Researcher: The target is a peroxiredoxin family protein from an Armatimonadota bacterium, possibly a single domain of it. Its sequence is: MAALEPGSKAPDFALTATDGSTYRLSDLVKNGPVVLFFYKRECPVCQMAAPFMQKFEDAYSGSGFSILGIAQNEKEETIAFAREHGITFPVLLDSNGYKVSKAYGLTAVPTTFLVDSSGTIRHTVVSWSRPGLNAVSEAVAQLTQKPVVPISVEGDGAPDFRPG

The binder is a 119-residue nanobody, numbered sequentially along its chain, which starts as: QVQLQESGGGLVQSGGSLRLSCAASRNSSNFFLMGWYRQAPGNQRELVASILLYGSAFYVDSVKGRFTISRDIAENTVYLQMNSLNPEDTAVYYCKGSVIEGSDLYTYWGKGTQVTVSS

A model of the two together, with the target as the first chain:
């Protein structure tokens, strides 16, 4: 099993967010690029990554861009994690059988995908990778015509790479 | 061993201000994330604000516009400026620091400092 690679079609899904709303990937990509951040609360790399991933929401929201968390935890745990780590983007629940996580070929958490408006995966970042996440941010900035905001910079206390 | 020490708590009238400080022991690494949490009697500890080493700050809705988190990287210290305080802000405030050493994530908590806002 391997995470879906750039060039693959992103499997469509519909999941319920922690607020009860339903999100469908095929609807969101019509508005612009979508970042999918797959995680679980027990993962220390996910705990480190979460405040950095919030920078996508802060930098690029409002231009058709979306970032979604795809959590492997139940609703209440997912709400608590978002509150603890400062996540304000929508978080969807994949706790029942991990269907979306399996469809995307997850081998580790966190794993981040960038899906463009054609529904094609443009970037896949397995685990934590500063150059990987910064490349995603550069692509999002280009697709939304916004100034690029690096997700992580040298010396910020995060490593260049950390397997999940 | 890393130790976090809060200071600046106390009693203040409603509408007043306090500035909390949290210093890490001199032999500590820089934390990639520092934050302030609070716990009122009978409640669970809750996040108030957090800040990345070279990144943006996050605030819970109840304190946005009133509280400001900042850090002094050279002094390995995080601050919480608390303005327009009201009695609902009364709690013990705890400092938290998170660091990566090698491949391990470590989280440290201070002992807390009491903030009491009188009406």
């Amino acid at each position: 099993m391997a995470a879906l690679e750039p060039g693959s079609k992103a499997p469509d899904f519909a999941l319920t967010a922690t607020d009860g709303s339903t999100y469908r990937l095929s609807d969101l990509v019509k508005n612009g690029p979508v970042v999918l951040f797959f995680y679980k609360r027990e993962c220390p790399v996910c705990q480190m990554a979460a405040p950095f991933m919030q920078k996508f929401e802060d930098a690029y929201s409002g231009s058709g861009f979306s970032i979604l968390g795809i959590a492997q935890n139940e609703k209440e745990e997912t709400i608590a994690f978002a509150r603890e780590h400062g996540i304000t983007f929508p978080v969807l629940l994949d706790s029942n059988g991990y269907k979306v996580s399996k469809a995307y070929g997850l081998t580790a958490v966190p794993t981040t995908f960038l899906v463009d408006s054609s529904g094609t995966i443009r970037h896949t970042v397995v685990s934590w990778s500063r150059p990987g996440l910064n490349a995603v941010s550069e692509a999002v900035a280009q697709l939304t015509q916004k100034p690029v905001v690096p997700i992580s910079v040298e010396g910020d206390g995060a490593p260049d790479f950390r397997p999940g | 061993q890393v130790q976090l020490q809060e200071s600046g708590g106390g009693l203040v009238q409603s509408g007043g201000s306090l500035r909390l400080s949290c210093a890490a022991s001199r032999n500590s690494s820089n934390f990639f994330l520092m934050g302030w949490y609070r716990q009122a009697p009978g409640n669970q500890r809750e996040l108030v604000a957090s800040i990345l080493l070279y990144g943006s700050a996050f605030y819970v809705d109840s304190v946005k516009g009133r509280f400001t988190i900042s850090r002094d990287i050279a002094e390995n210290t995080v601050y919480l400026q608390m303005n327009s305080l009201n009695p609902e802000d009364t709690a013990v405030y705890y400092c938290k620091g998170s660091v990566i050493e090698g491949s391990d994530l470590y989280t440290y908590w201070g002992k807390g400092t009491q903030v009491t806002v009188s009406s």

Where does it sit?

Modeller: Against the target's helical residues from P44 to K55, plus R83 and E84, and against loops around G86 and T88 and from G155 to P163. All structures and outcomes here come from a prediction model, so real binding may differ.

Researcher: Taking the start as the current lead, does F to Q at position 58 leave binding unchanged? This CDR2 phenylalanine rests on the target's G86 and T88.

Modeller: No, predicted binding goes down. The mutant has no reliable placement, so its contacts are unknown. A flexible, polar glutamine probably covers that loop less well than a flat ring.

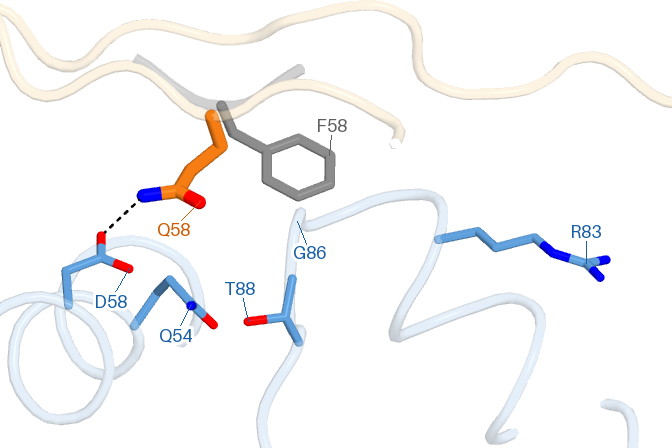
F to Q at position 58 near target G86 and T88, with the old side chain gray, the new one orange and target residues blue. The close-ups each come from a single predicted structure, whose polar contacts are dashed; only those that persist from model to model count as bonds in the text.

Researcher: Are L to Q at position 52 and L to S at position 105 likely to hurt the interaction? The binder's L52, in CDR2, lies against target P51 and F52, and its L105, in CDR3, against target Q47.

Modeller: Yes, the pair is predicted to hurt it badly, and no dependable pose emerges. Both substitutions trade a nonpolar contact for a polar group, but their shares of the loss can't be separated.

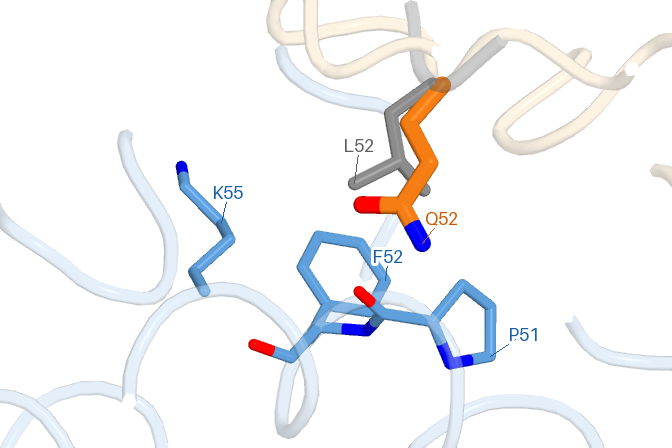
L to Q at position 52, laid onto the earlier pose, beside target P51, F52 and K55.

Researcher: Tell me if L to Q at position 52 compromises binding when paired with I to V at position 100. The leucine meets target P51 and F52, and the CDR3 isoleucine meets target M48.

Modeller: Yes, modelled binding is compromised, though less than with the previous pair. The pose is again uncertain. Glutamine may suit the nonpolar patch poorly, valine may be too short, or both.

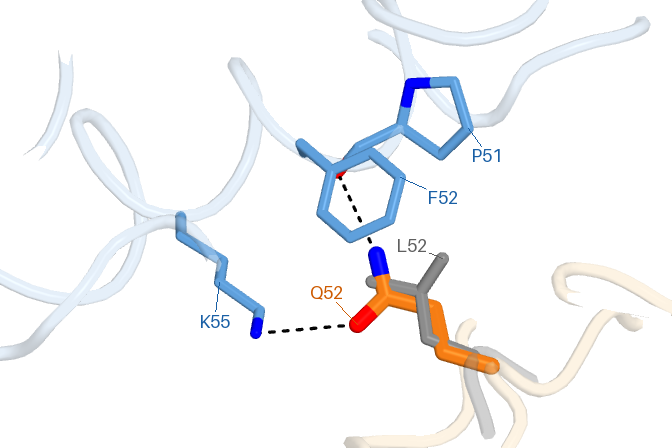
L to Q at position 52, with target P51, F52 and K55.

Researcher: Does L to E at position 105 give the target a stronger partner than the current lead? That leucine leans on target Q47.

Modeller: No, a much weaker one is predicted, with no settled pose. A carboxylate is costly to pull out of water, and may find too little compensation where leucine sits.

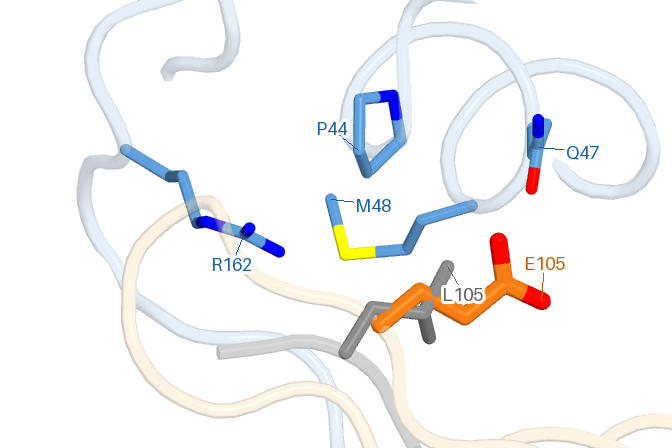
L to E at position 105, overlaid on the earlier pose, near target P44, Q47, M48 and R162.

Researcher: Does F to V at position 32 damage the interface? This CDR1 ring contacts target M48, F52 and G157.

Modeller: Yes, binding is expected to suffer greatly, and the mutant can't be placed with confidence. Phenylalanine spans the target's helix and loop, a gap that valine is probably too small to fill.

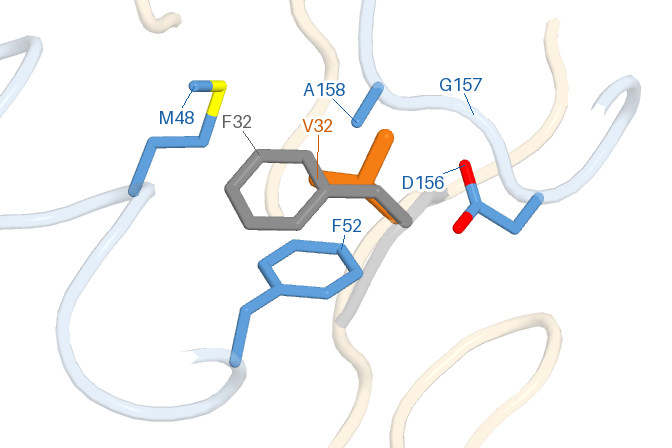
F to V at position 32, set on the earlier pose, among target M48, F52 and G157.

Researcher: Do L to V at position 52 and K to L at position 96 leave binding unchanged? The leucine covers target P51 and F52, while the CDR3 lysine forms a salt bridge with target E84.

Modeller: No, predicted binding drops sharply, leaving no trustworthy pose. Valine has less reach, and leucine can't pair with an acid. Either loss could be responsible.

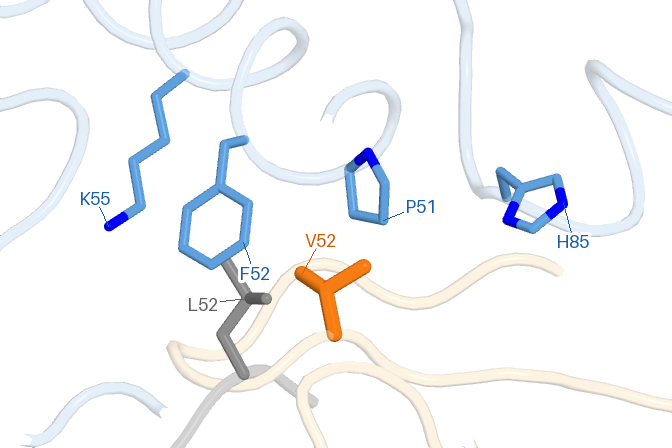
L to V at position 52, facing target P51, F52 and K55.

Researcher: Is L to V at position 53 likely to hurt the interaction? This CDR2 leucine sits against target D156.

Modeller: Yes, the model suggests it does, and the placement becomes unclear. Valine is shorter and branches next to the backbone, so it may not reach the target's loop.

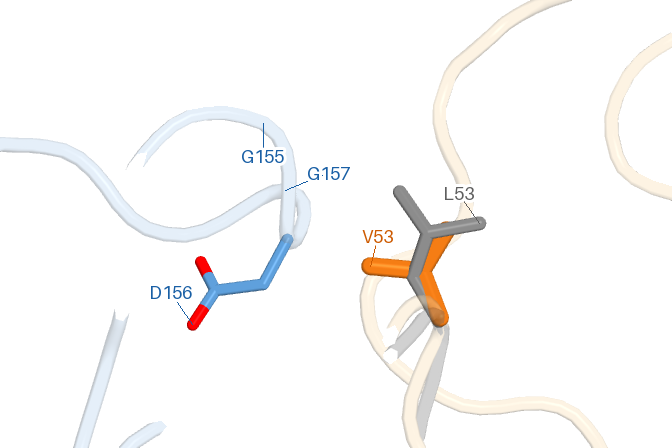
L to V at position 53, by target G155, D156 and G157.

Researcher: Tell me if L to Y at position 52, the leucine against target P51 and F52, compromises binding.

Modeller: Yes, severely, according to the prediction. There's no firm pose to inspect, but a rigid ring with a hydroxyl may not fit the space that leucine occupies.

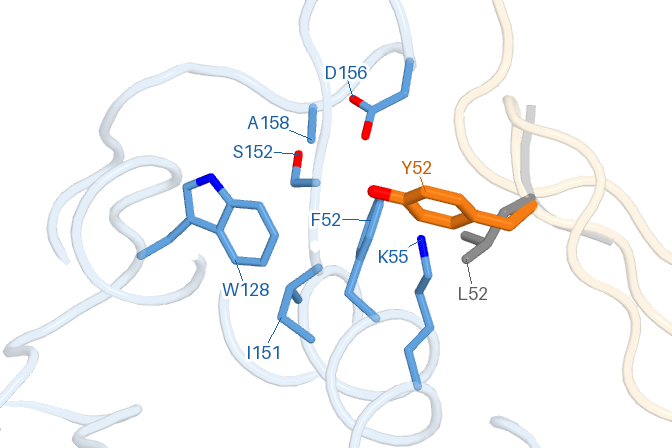
L to Y at position 52, laid onto the earlier pose, near target F52, K55 and D156.

Researcher: Does I to M at position 100 give the target a stronger partner? The isoleucine touches target M48.

Modeller: Yes, a much stronger one is predicted, and this mutant becomes the current lead. The methionine still contacts target M48, while the CDR3 backbone hydrogen bond to target R162 moves from the binder's S103 to its G102. A longer, unbranched side chain may fit more closely and let CDR3 settle differently, though the contacts alone don't explain so large a gain.

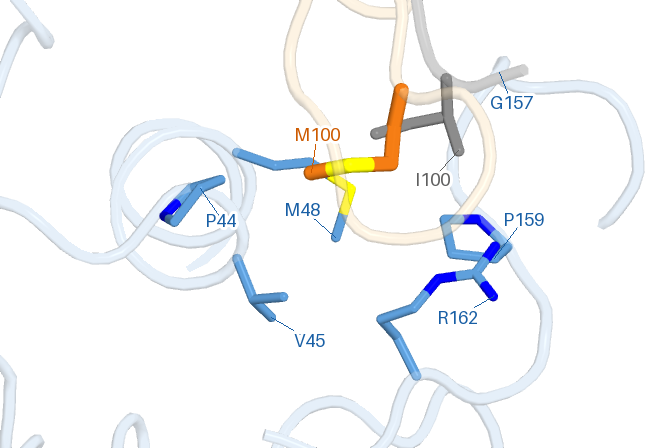
I to M at position 100, with target V45, M48, P159 and R162.

Researcher: With M100 carried forward, does L to M at position 52 damage the interface? The leucine rests on target P51 and F52.

Modeller: Yes, computed binding suffers heavily. Yet methionine keeps both contacts and adds target K55, so the contacts don't account for it. Leucine's particular shape may matter more than nonpolar character alone.

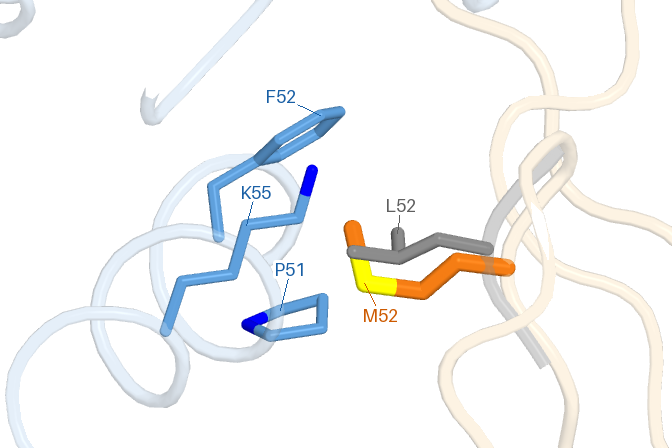
L to M at position 52, against target P51, F52 and K55.

Researcher: Do N to D at position 30 and L to Y at position 105 leave binding unchanged? The CDR1 asparagine only grazes target G157, and the leucine now touches target P44 and Q47.

Modeller: No, predicted binding falls a long way. The aspartate makes no lasting contact. The tyrosine keeps both of leucine's partners and adds target M48, and the binder's L52 reaches target K55. Extra contacts evidently needn't help, and neither substitution can be singled out.

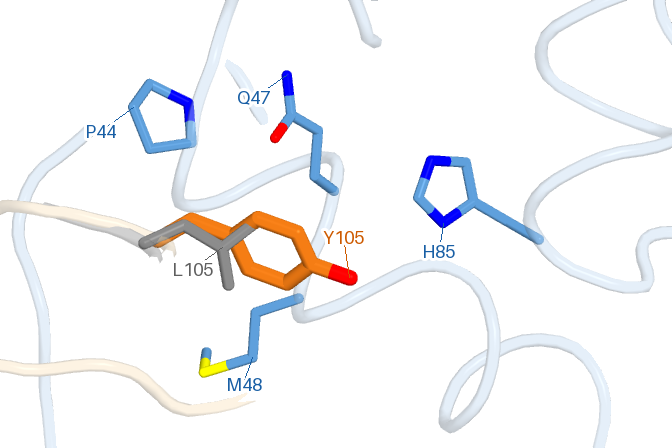
L to Y at position 105, with target P44, Q47 and M48.

Researcher: Are L to Y at position 52 and Y to H at position 54 likely to hurt the interaction? The leucine meets target P51 and F52, and the CDR2 tyrosine lies along target V153, G155 and D156.

Modeller: Yes, they are expected to hurt it greatly, and the pose is unresolved. Tyrosine at 52 is already very unfavorable by itself in the starting design, so it may be enough to explain this.

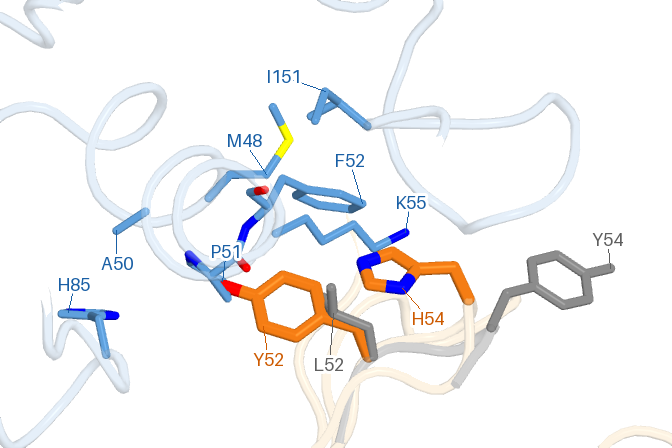
L to Y at position 52 and Y to H at position 54, overlaid on the earlier pose, near target P51, F52 and K55.

Researcher: Tell me if Y to H at position 54 with L to T at position 105 compromises binding. The tyrosine contacts target V153, G155 and D156, and the leucine target P44 and Q47.

Modeller: Yes, modelled binding is badly compromised. Histidine keeps target V153 and D156 but loses G155. Threonine hydrogen-bonds to the backbone of target P44, and the binder's L52 picks up target K55. The new bond may not repay the lost packing, but either substitution could be at fault.

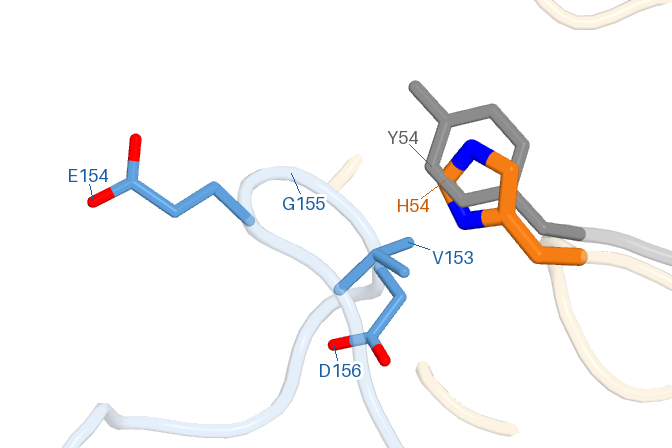
Y to H at position 54, along target V153, G155 and D156.

Researcher: Does L to E at position 105 make a stronger partner now that the binder has M100? The leucine sits on target P44 and Q47.

Modeller: No, the prediction is for a far weaker one, without a credible pose. The same result in both backgrounds suggests that this spot prefers leucine's nonpolar surface to a negative charge.

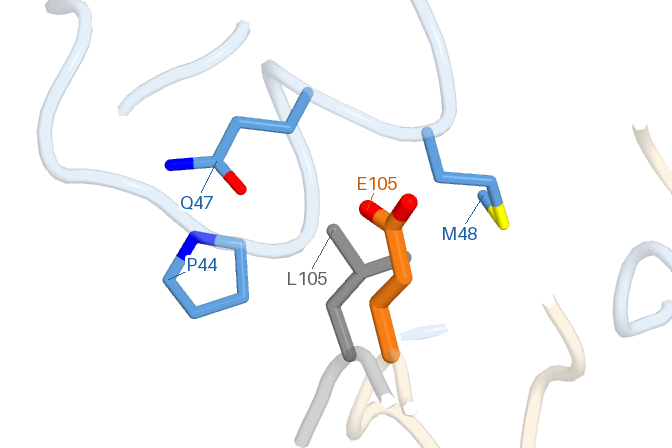
L to E at position 105, set on the earlier pose, beside target P44, Q47 and M48.

Researcher: Do L to R at position 53 and Y to D at position 54 damage the interface? The leucine touches target D156, and the tyrosine target V153, G155 and D156.

Modeller: No, predicted binding benefits, and the mutant takes over as the current lead. Arginine keeps the contact with target D156 and hydrogen-bonds to the backbone of target G155. Aspartate gives up the ring's packing for a salt bridge with target K55. This part of the site seems to suit well-matched polar groups, though the credit belongs to the pair.

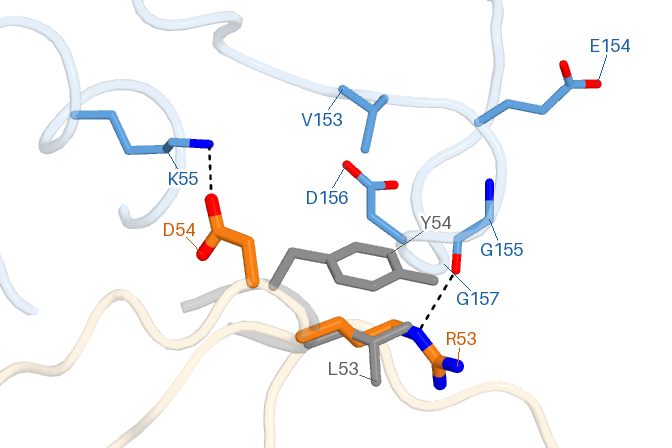
L to R at position 53 and Y to D at position 54, with target K55, G155 and D156.

Researcher: With R53, D54 and M100 in place, does S to D at position 103 leave binding unchanged? This CDR3 serine just brushes target P44, V45, R162 and P163.

Modeller: Yes, predicted binding is about the same, so the current lead stays. The aspartate forms a salt bridge with target R162, but that may only offset the water both charges give up.

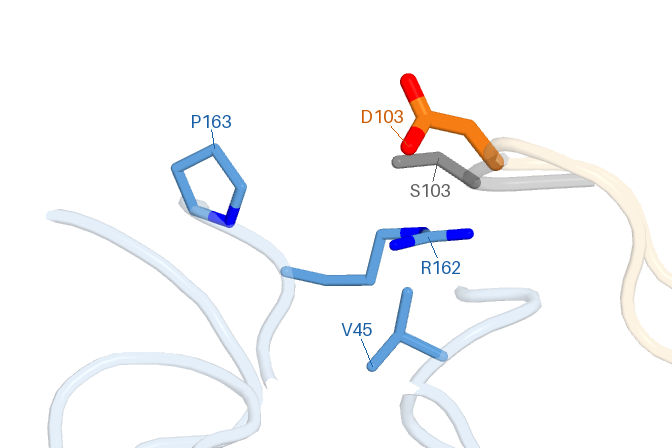
S to D at position 103, near target V45, R162 and P163.

Researcher: Are S to D at position 28 and N to K at position 30, both in CDR1, likely to hurt the interaction? The serine has no stable target contact, and the asparagine skims target G155 and G157.

Modeller: No, the modelled interaction stays roughly level, and neither is kept. The aspartate stays clear of the target and the lysine only grazes target G157, so both probably remain largely in water.

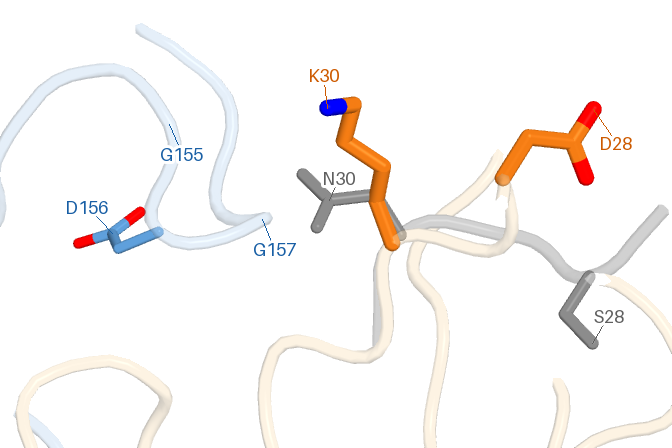
N to K at position 30 and S to D at position 28, near target G155, D156 and G157.

Researcher: Which design is best overall?

Modeller: The one carrying R53, D54 and M100, which has a confidently modelled interface and is predicted to bind far better than the start. Its sequence is: QVQLQESGGGLVQSGGSLRLSCAASRNSSNFFLMGWYRQAPGNQRELVASILRDGSAFYVDSVKGRFTISRDIAENTVYLQMNSLNPEDTAVYYCKGSVMEGSDLYTYWGKGTQVTVSS

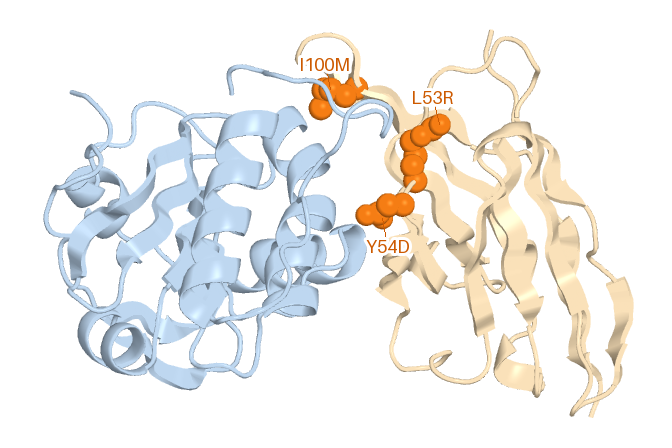
The whole final complex, with the target pale blue, the binder pale orange and the side chains that differ from the start as orange spheres.

Researcher: What does this target want from a binder?

Modeller: The predictions favor a closely fitted nonpolar center. That means the binder's large F32 ring against target M48, F52 and G157, its L52 on target P51 and F52, and its flexible M100, which in the best design reaches target V45, M48 and P159. They also favor the binder's F58 over target G86 and T88, and its L105 on target Q47. The binder's L33 and framework L47 touch target P51 and E84 respectively, but are untested.

Around that center, they favor matched polar groups: the binder's R53 and D54 together, facing target G155, D156 and K55, and its G102 backbone bonded to target R162. The binder's K96 pairs with target E84 and seems worth keeping, though it is never changed alone.

They argue against valine at binder positions 32 or 53, glutamine at 58, glutamate at 105, and every replacement tried for the binder's L52, even methionine. Extra charges on the fringe bring no predicted gain, even when they form a salt bridge.